# Nanobody mutations against a bacterial peptidase A2 domain-containing protein

Target, a bacterial peptidase A2 domain-containing protein: MGTFFQTIEIAASLSGPFEAIEVLVDTGASYTWIPSPALSRLDTVPLFREQFILADGSIIEREATQIVVRLKDRSLFTICIYGDEGSMPLLGAVTLEEFGLGVDPINKRLIRVPLYLV

Starting nanobody, numbered sequentially along the chain: DVQLVESGGGLVHPGGSLRLSCAASGRTSSIYAMGWFRQAPGKDREFVAAISLLAGSTYYADSVQGRFTISRDNDKNSVYLQMNSLKPEDTAVYYCAAKKEYLINWGAEEFDYWGRGTQVTVSS

This is the structural model for those sequences.
């Protein structure tokens, strides 16, 4: 899977205010992760907690919320995990699928992905 | 803590060039971006340029777009401002600044660390 940085805009609501942030596009992550200090600047509120199994089999728990992501002229709600301070902001696979986007690993960019109807 | 040291300021004729340098030292691993502000006498400090140490993206004030170029050393925590086609209006003290916050907002209040500044004078 290609990894590269993408600028997106994020907000707590559809009406904004929106703030720009650079995120690592990471299809190995299910959910989008944003460092907690950045989410606090947006006045998001935690909605639930989620458990994650790390590569070593240990379990961590993180707070989660919904944020609005603005990308490619769309604004959509997506699940977002509160990441640790200093952690890498990640744009996850669920968010990409919600936007109908895939990764072009050669050109390191997001592309529209048509869905097959069978 | 993080310390920022500027160098490269000086006197230059209009149309000339200068290259500013800023070296960051200390606990630099948490810095998201570095950039330059300037302050002319009697004016507010204004944003000039910034570079993300995460993605390498560059950002410029409209007044310097196309004339100034910000760049960085890989993994050396240094940034540079190449200033070309200098005008008398570019005369100011130039400050290196660094921020920890990931959000792309270049207001001076968003920057956590500041250098002492270096004078750039463009005189006819």
């Amino acid at each position: 899977m290609g990894t590269f940085f993408q600028t997106i805009e994020i907000a707590a609501s559809l009406s904004g205010p929106f703030e720009a942030i650079e995120v690592l596009v990471d299809t190995g992550a299910s959910y989008t992760w944003i460092p907690s200090p950045a989410l606090s600047r947006l006045d998001t509120v935690p909605l639930f907690r989620e458990q994650f199994i790390l590569a070593d089999g240990s379990i961590i728990e993180r707070e989660a919320t919904q944020i609005v992501v603005r990308l490619k002229d769309r604004s959509l709600f997506t699940i977002c995990i509160y990441g640790d301070e200093g952690s890498m902001p990640l744009l996850g696979a669920v968010t990409l699928e919600e936007f109908g986007l895939g990764v072009d690993p050669i050109n390191k960019r997001l592309i529209r992905v048509p869905l097959y109807l069978v | 803590d993080v310390q920022l040291v500027e160098s490269g300021g000086g006197l230059v004729h209009p149309g000339g060039s200068l290259r500013l340098s800023c070296a960051a030292s200390g606990r630099t691993s948490s810095i998201y971006a570095m950039g330059w502000f300037r302050q002319a006498p009697g004016k507010d400090r204004e944003f000039v340029a910034a570079i993300s140490l995460l993605a390498g993206s560059t950002y410029y004030a409209d007044s310097v777009q196309g004339r100034f170029t910000i760049s960085r050393d890989n993994d050396k925590n240094s940034v540079y401002l190449q200033m070309n086609s200098l005008k008398p209006e570019d005369t100011a003290v130039y400050y290196c600044a660094a921020k920890k916050e990931y959000l792309i907002n270049w207001g001076a209040e968003e920057f956590d660390y500041w250098g002492r500044g270096t004078q750039v004078t463009v005189s006819s």

Every structure and binding outcome here was predicted, and none was measured.

## Around the target's Glu22 and Ala20

The first design carried Tyr59Ser, and it was predicted to bind worse than the start. Tyr59 in CDR2 had hydrogen-bonded to the target's Glu22. Serine is probably too short to reach, though no reliable pose emerged to check this.

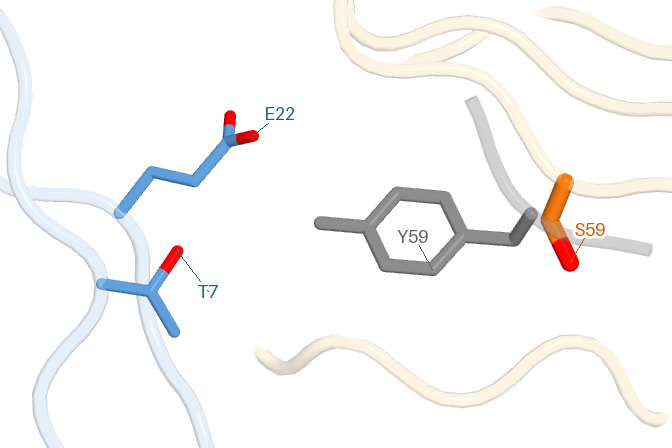
Tyr59Ser near target Thr7 and Glu22, with the old side chain gray, the new one orange and target residues blue. Only one of the repeated predictions is pictured each time, with dashes for its possible hydrogen bonds; the text counts only contacts that most of the models share.

Predicted affinity following Ile104Asn turned out far lower. Ile104 in CDR3 had made a backbone-to-backbone hydrogen bond with the target's Ala20 while lying against Ala20, Ile21 and Glu22. The variant could not be placed confidently, but a polar amide likely suits that contact poorly.

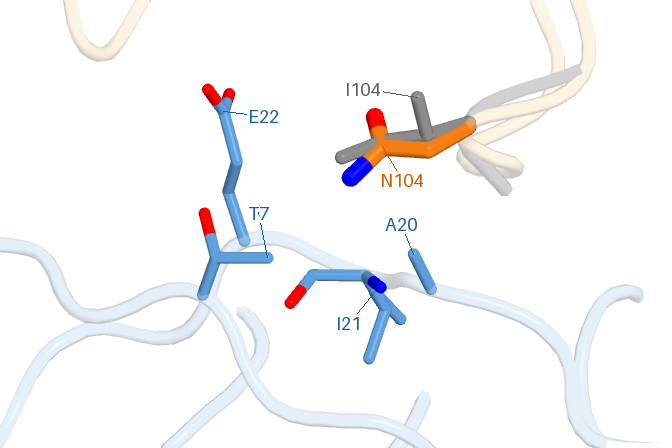
Ile104Asn, laid onto the earlier pose, with target Ala20, Ile21 and Glu22.

## CDR3 and the Ile21 surface

Tyr102Phe and Leu103Ser, placed together in the running best, shifted predicted binding sharply downward and left the pose uncertain. Tyr102 had hydrogen-bonded to the target backbone at Gly86 and Ser87, and Leu103 had rested on the target's Glu19, Ile21, Ala38 and Arg41. Losing either the hydroxyl or the hydrophobic bulk could have been responsible.

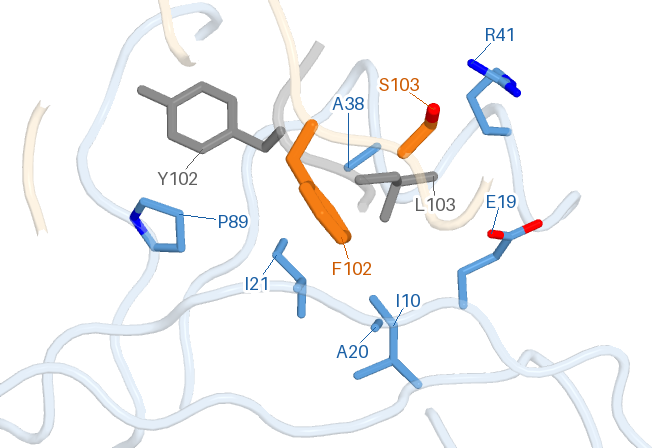
Tyr102Phe and Leu103Ser, laid onto the earlier pose, with target Ile21, Ala38 and Pro89.

In the Leu103Trp and Ile104Trp variant, modelled recognition of the target was far poorer, with no dependable pose. Both original residues had touched the target's Ile21, and adjacent indole rings may have overcrowded that surface.

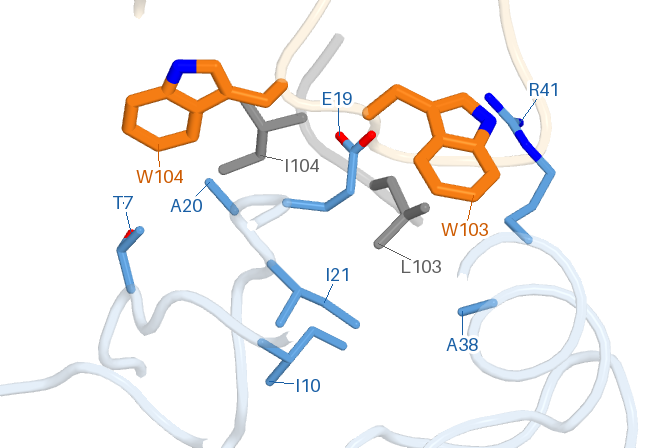
Leu103Trp and Ile104Trp, laid onto the earlier pose, with target Glu19, Ala20 and Ile21.

The Leu103Ile mutation compromised predicted affinity and left the placement unresolved. Isoleucine is as hydrophobic as leucine but branches nearer the backbone, so shape seemed to matter against the target's Ile21 and Ala38.

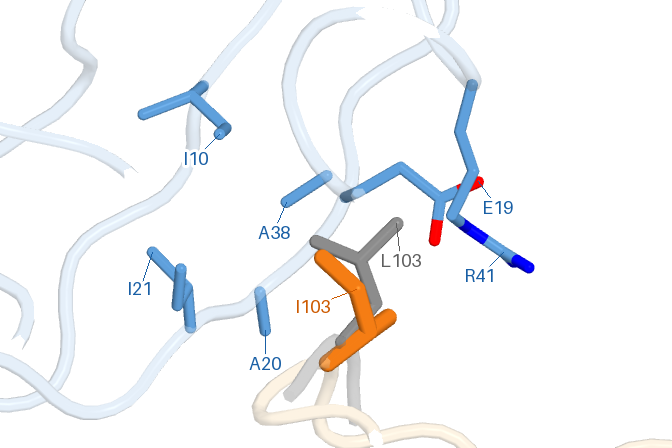
Leu103Ile with target Glu19, Ile21, Ala38 and Arg41.

Versus the running best, Leu54Phe with Ile104Leu was predicted to bind better, and both were carried forward. Phe54 in CDR2 kept leucine's partners, the target's Phe5 and Met88, plausibly offering them a broader face. Leu104 kept isoleucine's contacts. Elsewhere, the binder's Asn105 gained a hydrogen bond to target Glu19, and its Tyr32 stopped packing against target Glu22. This design could not divide the credit between the mutations.

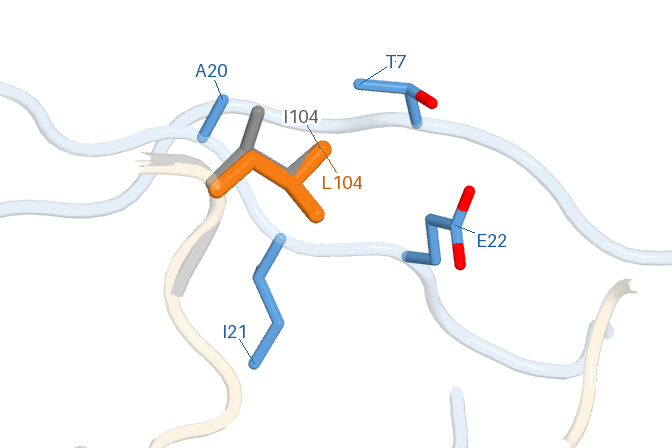
Ile104Leu with target Ala20, Ile21 and Glu22.

The Leu103Phe variant was predicted to bind better too, and became the running best. The ring gave up contact with the target's Arg41 but reached Ile10 and Leu42, apparently filling a hydrophobic recess more completely. The binder's Tyr102 picked up target Ala38 while losing its Ser87 hydrogen bond and its packing against Gly86 and Pro89.

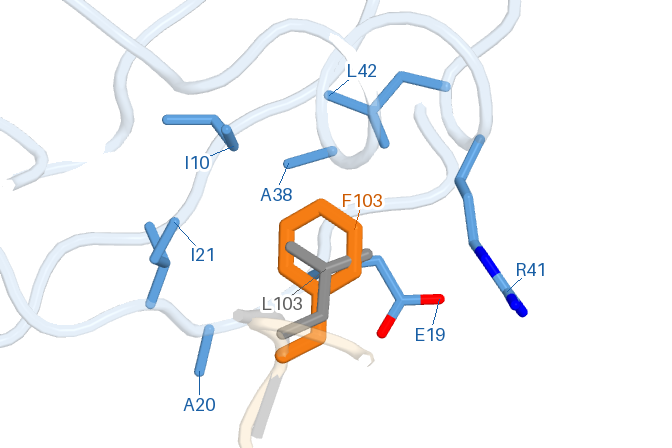
Leu103Phe with target Ile10, Ile21, Ala38 and Leu42.

## The Phe5 patch and neighbouring sites

Computed affinity following Phe54Arg and Leu104Ile was far lower. In the running best, Phe54 had come to cover the target's Phe5, Ser87, Met88 and Pro89. Arginine retained only Phe5 and Met88, bringing a charge to a largely nonpolar patch. Ile104 added contacts with target Thr7 and Ile21, while the salt bridge from binder Glu101 to target Arg41 disappeared.

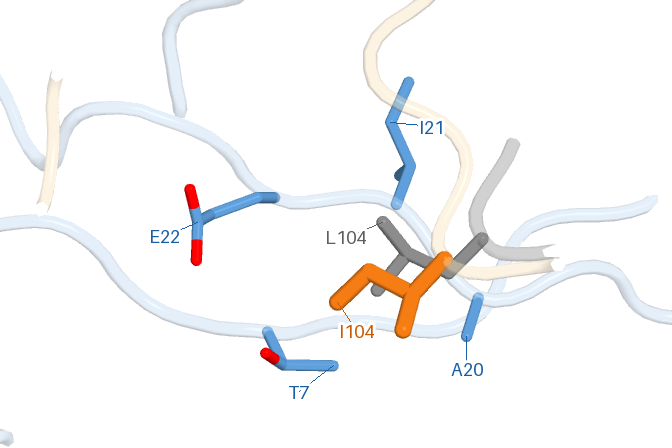
Leu104Ile with target Thr7, Ala20, Ile21 and Glu22.

Tyr102Asn and Phe103Ala moved predicted binding strongly in the unfavorable direction, and no convincing complex formed in the model. The two rings had covered the target's Ile10, Ile21, Pro35, Pro37, Ala38 and Leu42, a surface that small replacements presumably left exposed.

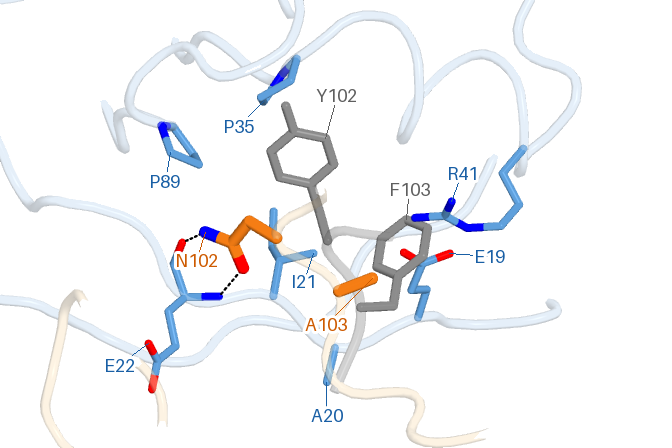
Tyr102Asn and Phe103Ala with target Ile21, Pro35 and Arg41.

With Tyr32Pro, Ser52Ala and Phe103Tyr, predicted recognition was far poorer and the pose indeterminate. Tyr32 in CDR1 and Ser52 in CDR2 had both hydrogen-bonded to the target's Glu22, which the new side chains cannot do. Tyr103 also added a hydroxyl to a ring that had sat in hydrophobic surroundings. Any of these could have contributed.

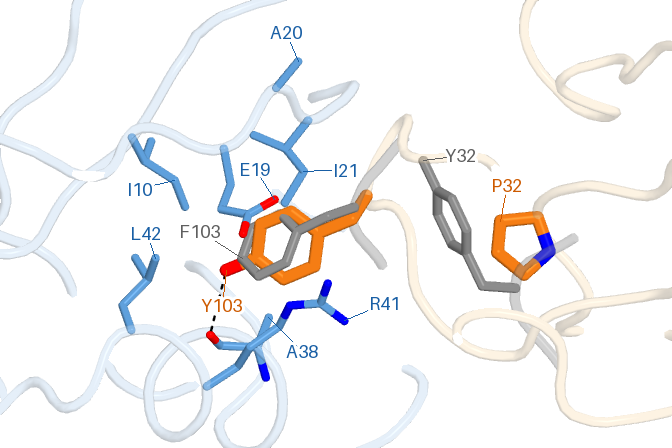
Phe103Tyr and Tyr32Pro with target Ile10, Ile21 and Leu42.

The Leu104Ile mutation alone weakened predicted affinity. Isoleucine kept the backbone bond to the target's Ala20 and even added contact with Ile21, so the contacts did not explain the loss. The result suggested that leucine had helped in the earlier pairing with Leu54Phe, and that Arg54 had added to the larger drop seen with Phe54Arg and Leu104Ile.

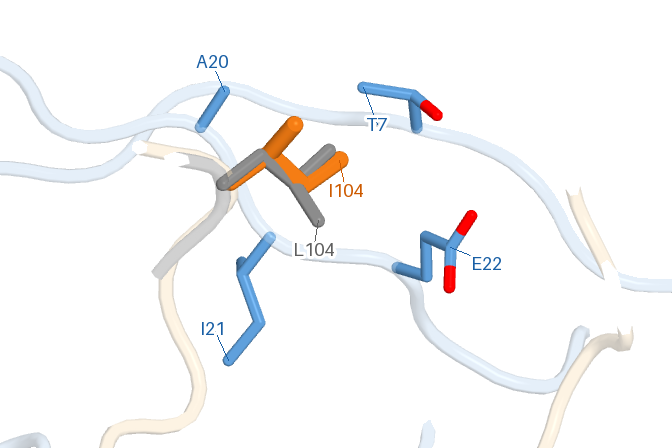
Leu104Ile with target Ala20, Ile21 and Glu22.

Versus the running best, Phe54Glu was predicted to bind worse. Glutamate only grazed the target's Phe5 and Met88 and lost Ser87 and Pro89. A carboxylate, which prefers to stay solvated, was probably a poor substitute for the ring here.

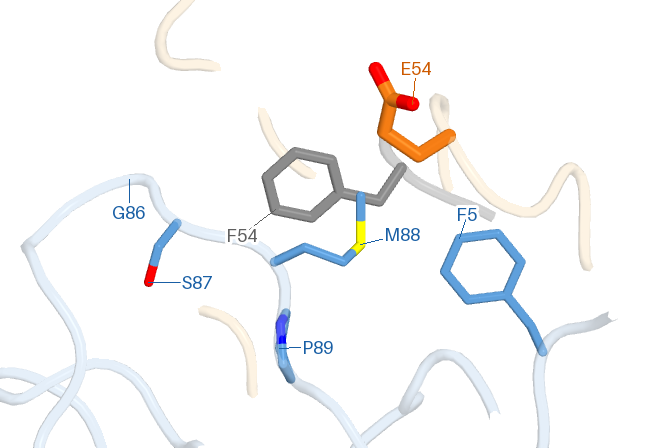
Phe54Glu with target Phe5, Ser87, Met88 and Pro89.

The Glu101Trp and Phe103Lys variant came out far worse in predicted binding, without a trustworthy pose. It removed the binder's Glu101 salt bridge to target Arg41 and put a positive charge where the ring had met target Ile10 and Leu42. Either could have been costly.

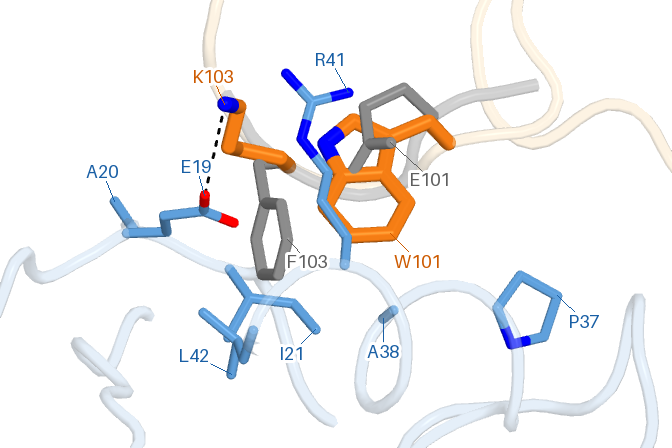
Phe103Lys and Glu101Trp with target Ile21, Arg41 and Leu42.

Modelled affinity following Phe54Asn and Ala55Ser turned out far lower. Of the ring's partners on the target, Asn54 held only Phe5, again suggesting a need for hydrophobic bulk. Ser55 kept alanine's contact with Phe5 and added a hydrogen bond to target Glu22.

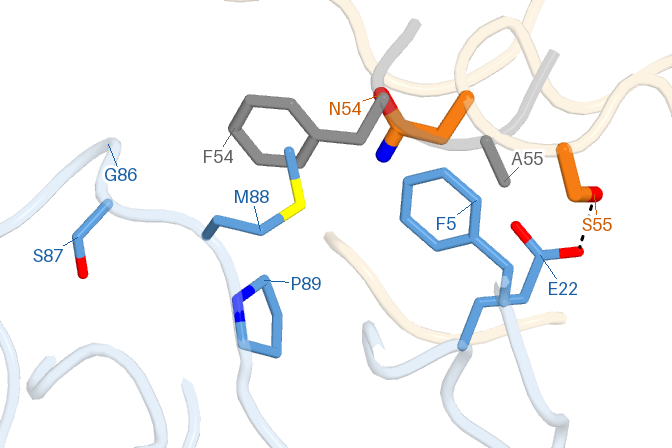
Phe54Asn and Ala55Ser with target Phe5, Glu22, Met88 and Pro89.

Ala55Ser, placed alone in the running best, left predicted binding about where it was and was not adopted. Ser55 bonded to the target's Glu22 while the binder's Ser52 let go, so one donor seemed simply to replace another. This pointed to Asn54 as the main cause of the preceding loss.

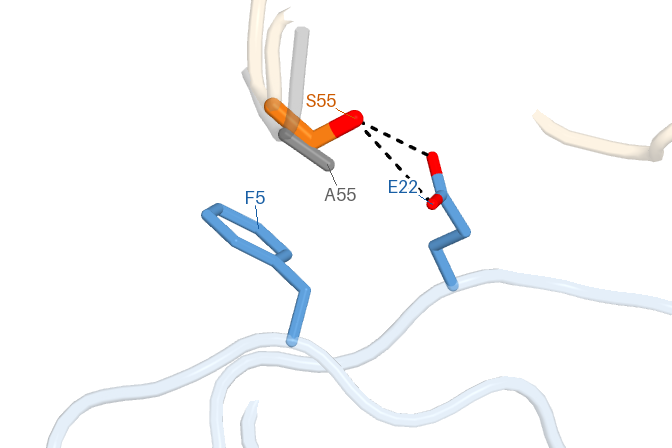
Ala55Ser with target Phe5 and Glu22.

## The Pro35 and Glu19 flanks

In the Ser52Asp and Tyr102Asn variant, computed recognition was far poorer, and the binder could not be positioned reliably. Aspartate replaced a hydrogen-bond donor to the target's Glu22 with a charge likely to repel it. Asparagine withdrew nonpolar surface from target Ile21 and Pro35. Their effects could not be separated.

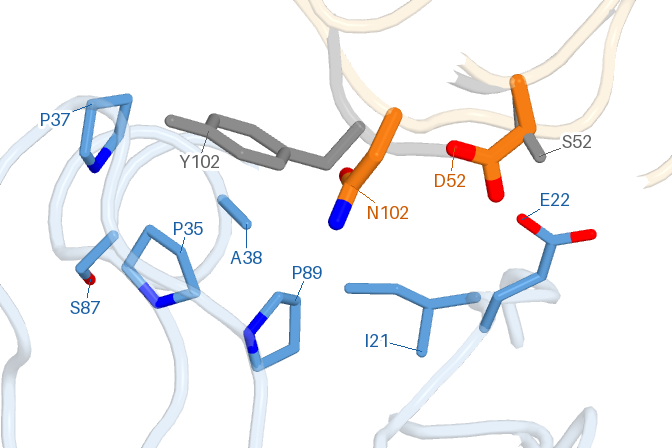
Tyr102Asn and Ser52Asp, laid onto the earlier pose, with target Ile21, Glu22 and Pro35.

The Ala55Ser, Tyr102Val and Asn105Lys mutations together boosted predicted affinity, giving a new running best. Val102 lost tyrosine's hydrogen bond to target Gly86 and its contacts with Pro37 and Ala38, but kept Ile21 and Pro35 and gained Pro89. Lys105 turned a hydrogen bond with target Glu19 into a salt bridge, despite lying near the like-charged Arg41.

The binder's Lys100 also gained a salt bridge to target Glu85, and Ser55 again took over from Ser52. Since Ala55Ser alone had changed little, the gain probably involved Val102, Lys105 or both.

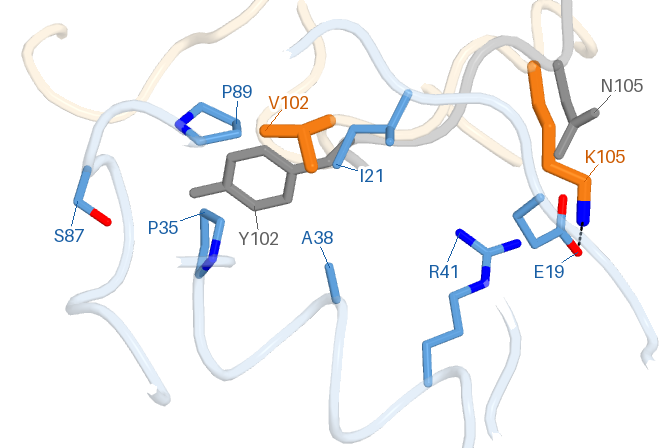
Tyr102Val and Asn105Lys with target Glu19, Ile21, Pro35, Arg41 and Pro89.

Versus the running best, Val102Tyr with Ala108Val was predicted to bind worse. Tyrosine restored hydrogen bonds to the target backbone at Gly86 and Ser87, but binder Phe54 lost target Phe5, and binder Glu101 lost target Ala38. Neither residue at 108 touched the target consistently. Valine may therefore fit position 102 better, although an indirect effect of Val108 could not be excluded.

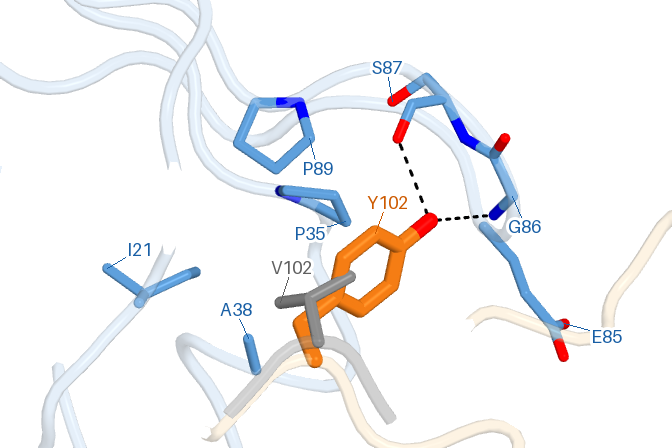
Val102Tyr with target Ile21, Pro35, Gly86, Ser87 and Pro89.

## What the target wants

The best design carried Leu54Phe, Ala55Ser, Tyr102Val, Leu103Phe, Ile104Leu and Asn105Lys. It was predicted to bind far better than the start, with a confidently modelled interface.

Its sequence: DVQLVESGGGLVHPGGSLRLSCAASGRTSSIYAMGWFRQAPGKDREFVAAISLFSGSTYYADSVQGRFTISRDNDKNSVYLQMNSLKPEDTAVYYCAAKKEVFLKWGAEEFDYWGRGTQVTVSS

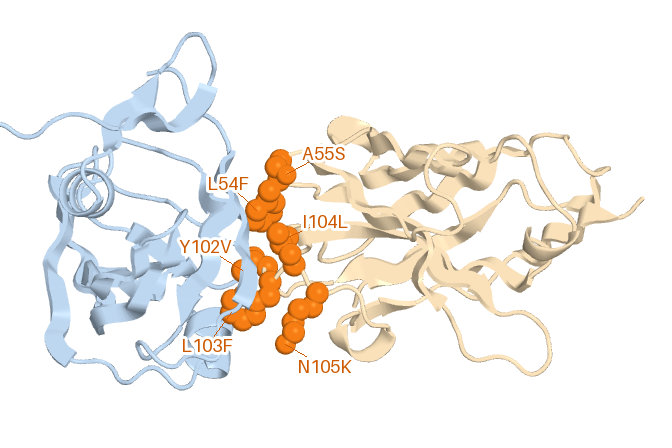
The final complex, with the target pale blue, the binder pale orange and side chains that differ from the start as orange spheres.

The predictions favored a hydrophobic CDR3 core of the right shape. That meant phenylalanine at binder position 103, reaching the target's Ile10 and Leu42, and leucine at 104, bonded through its backbone to Ala20. At 102, nonpolar contact with target Ile21 and Pro35 appeared more useful than tyrosine's hydrogen bonds, and valine sufficed. In CDR2, the models preferred phenylalanine at 54 against the target's Phe5, Met88 and Pro89.

Around this core, they favored hydroxyl donors to target Glu22, from binder Tyr32, Ser57, Tyr59 and a serine at 52 or 55. The best design also paired its Lys100 with target Glu85, Lys105 with Glu19, and Glu101 and Glu110 with Arg41, though none of these salt bridges was tested alone.

The predictions argued against charged or polar residues at 54, isoleucine at 103, isoleucine or asparagine at 104, and serine at 59. Small, polar or oversized residues at 103, asparagine at 102 and an acid facing target Glu22 also looked unfavorable, but only in designs carrying other mutations.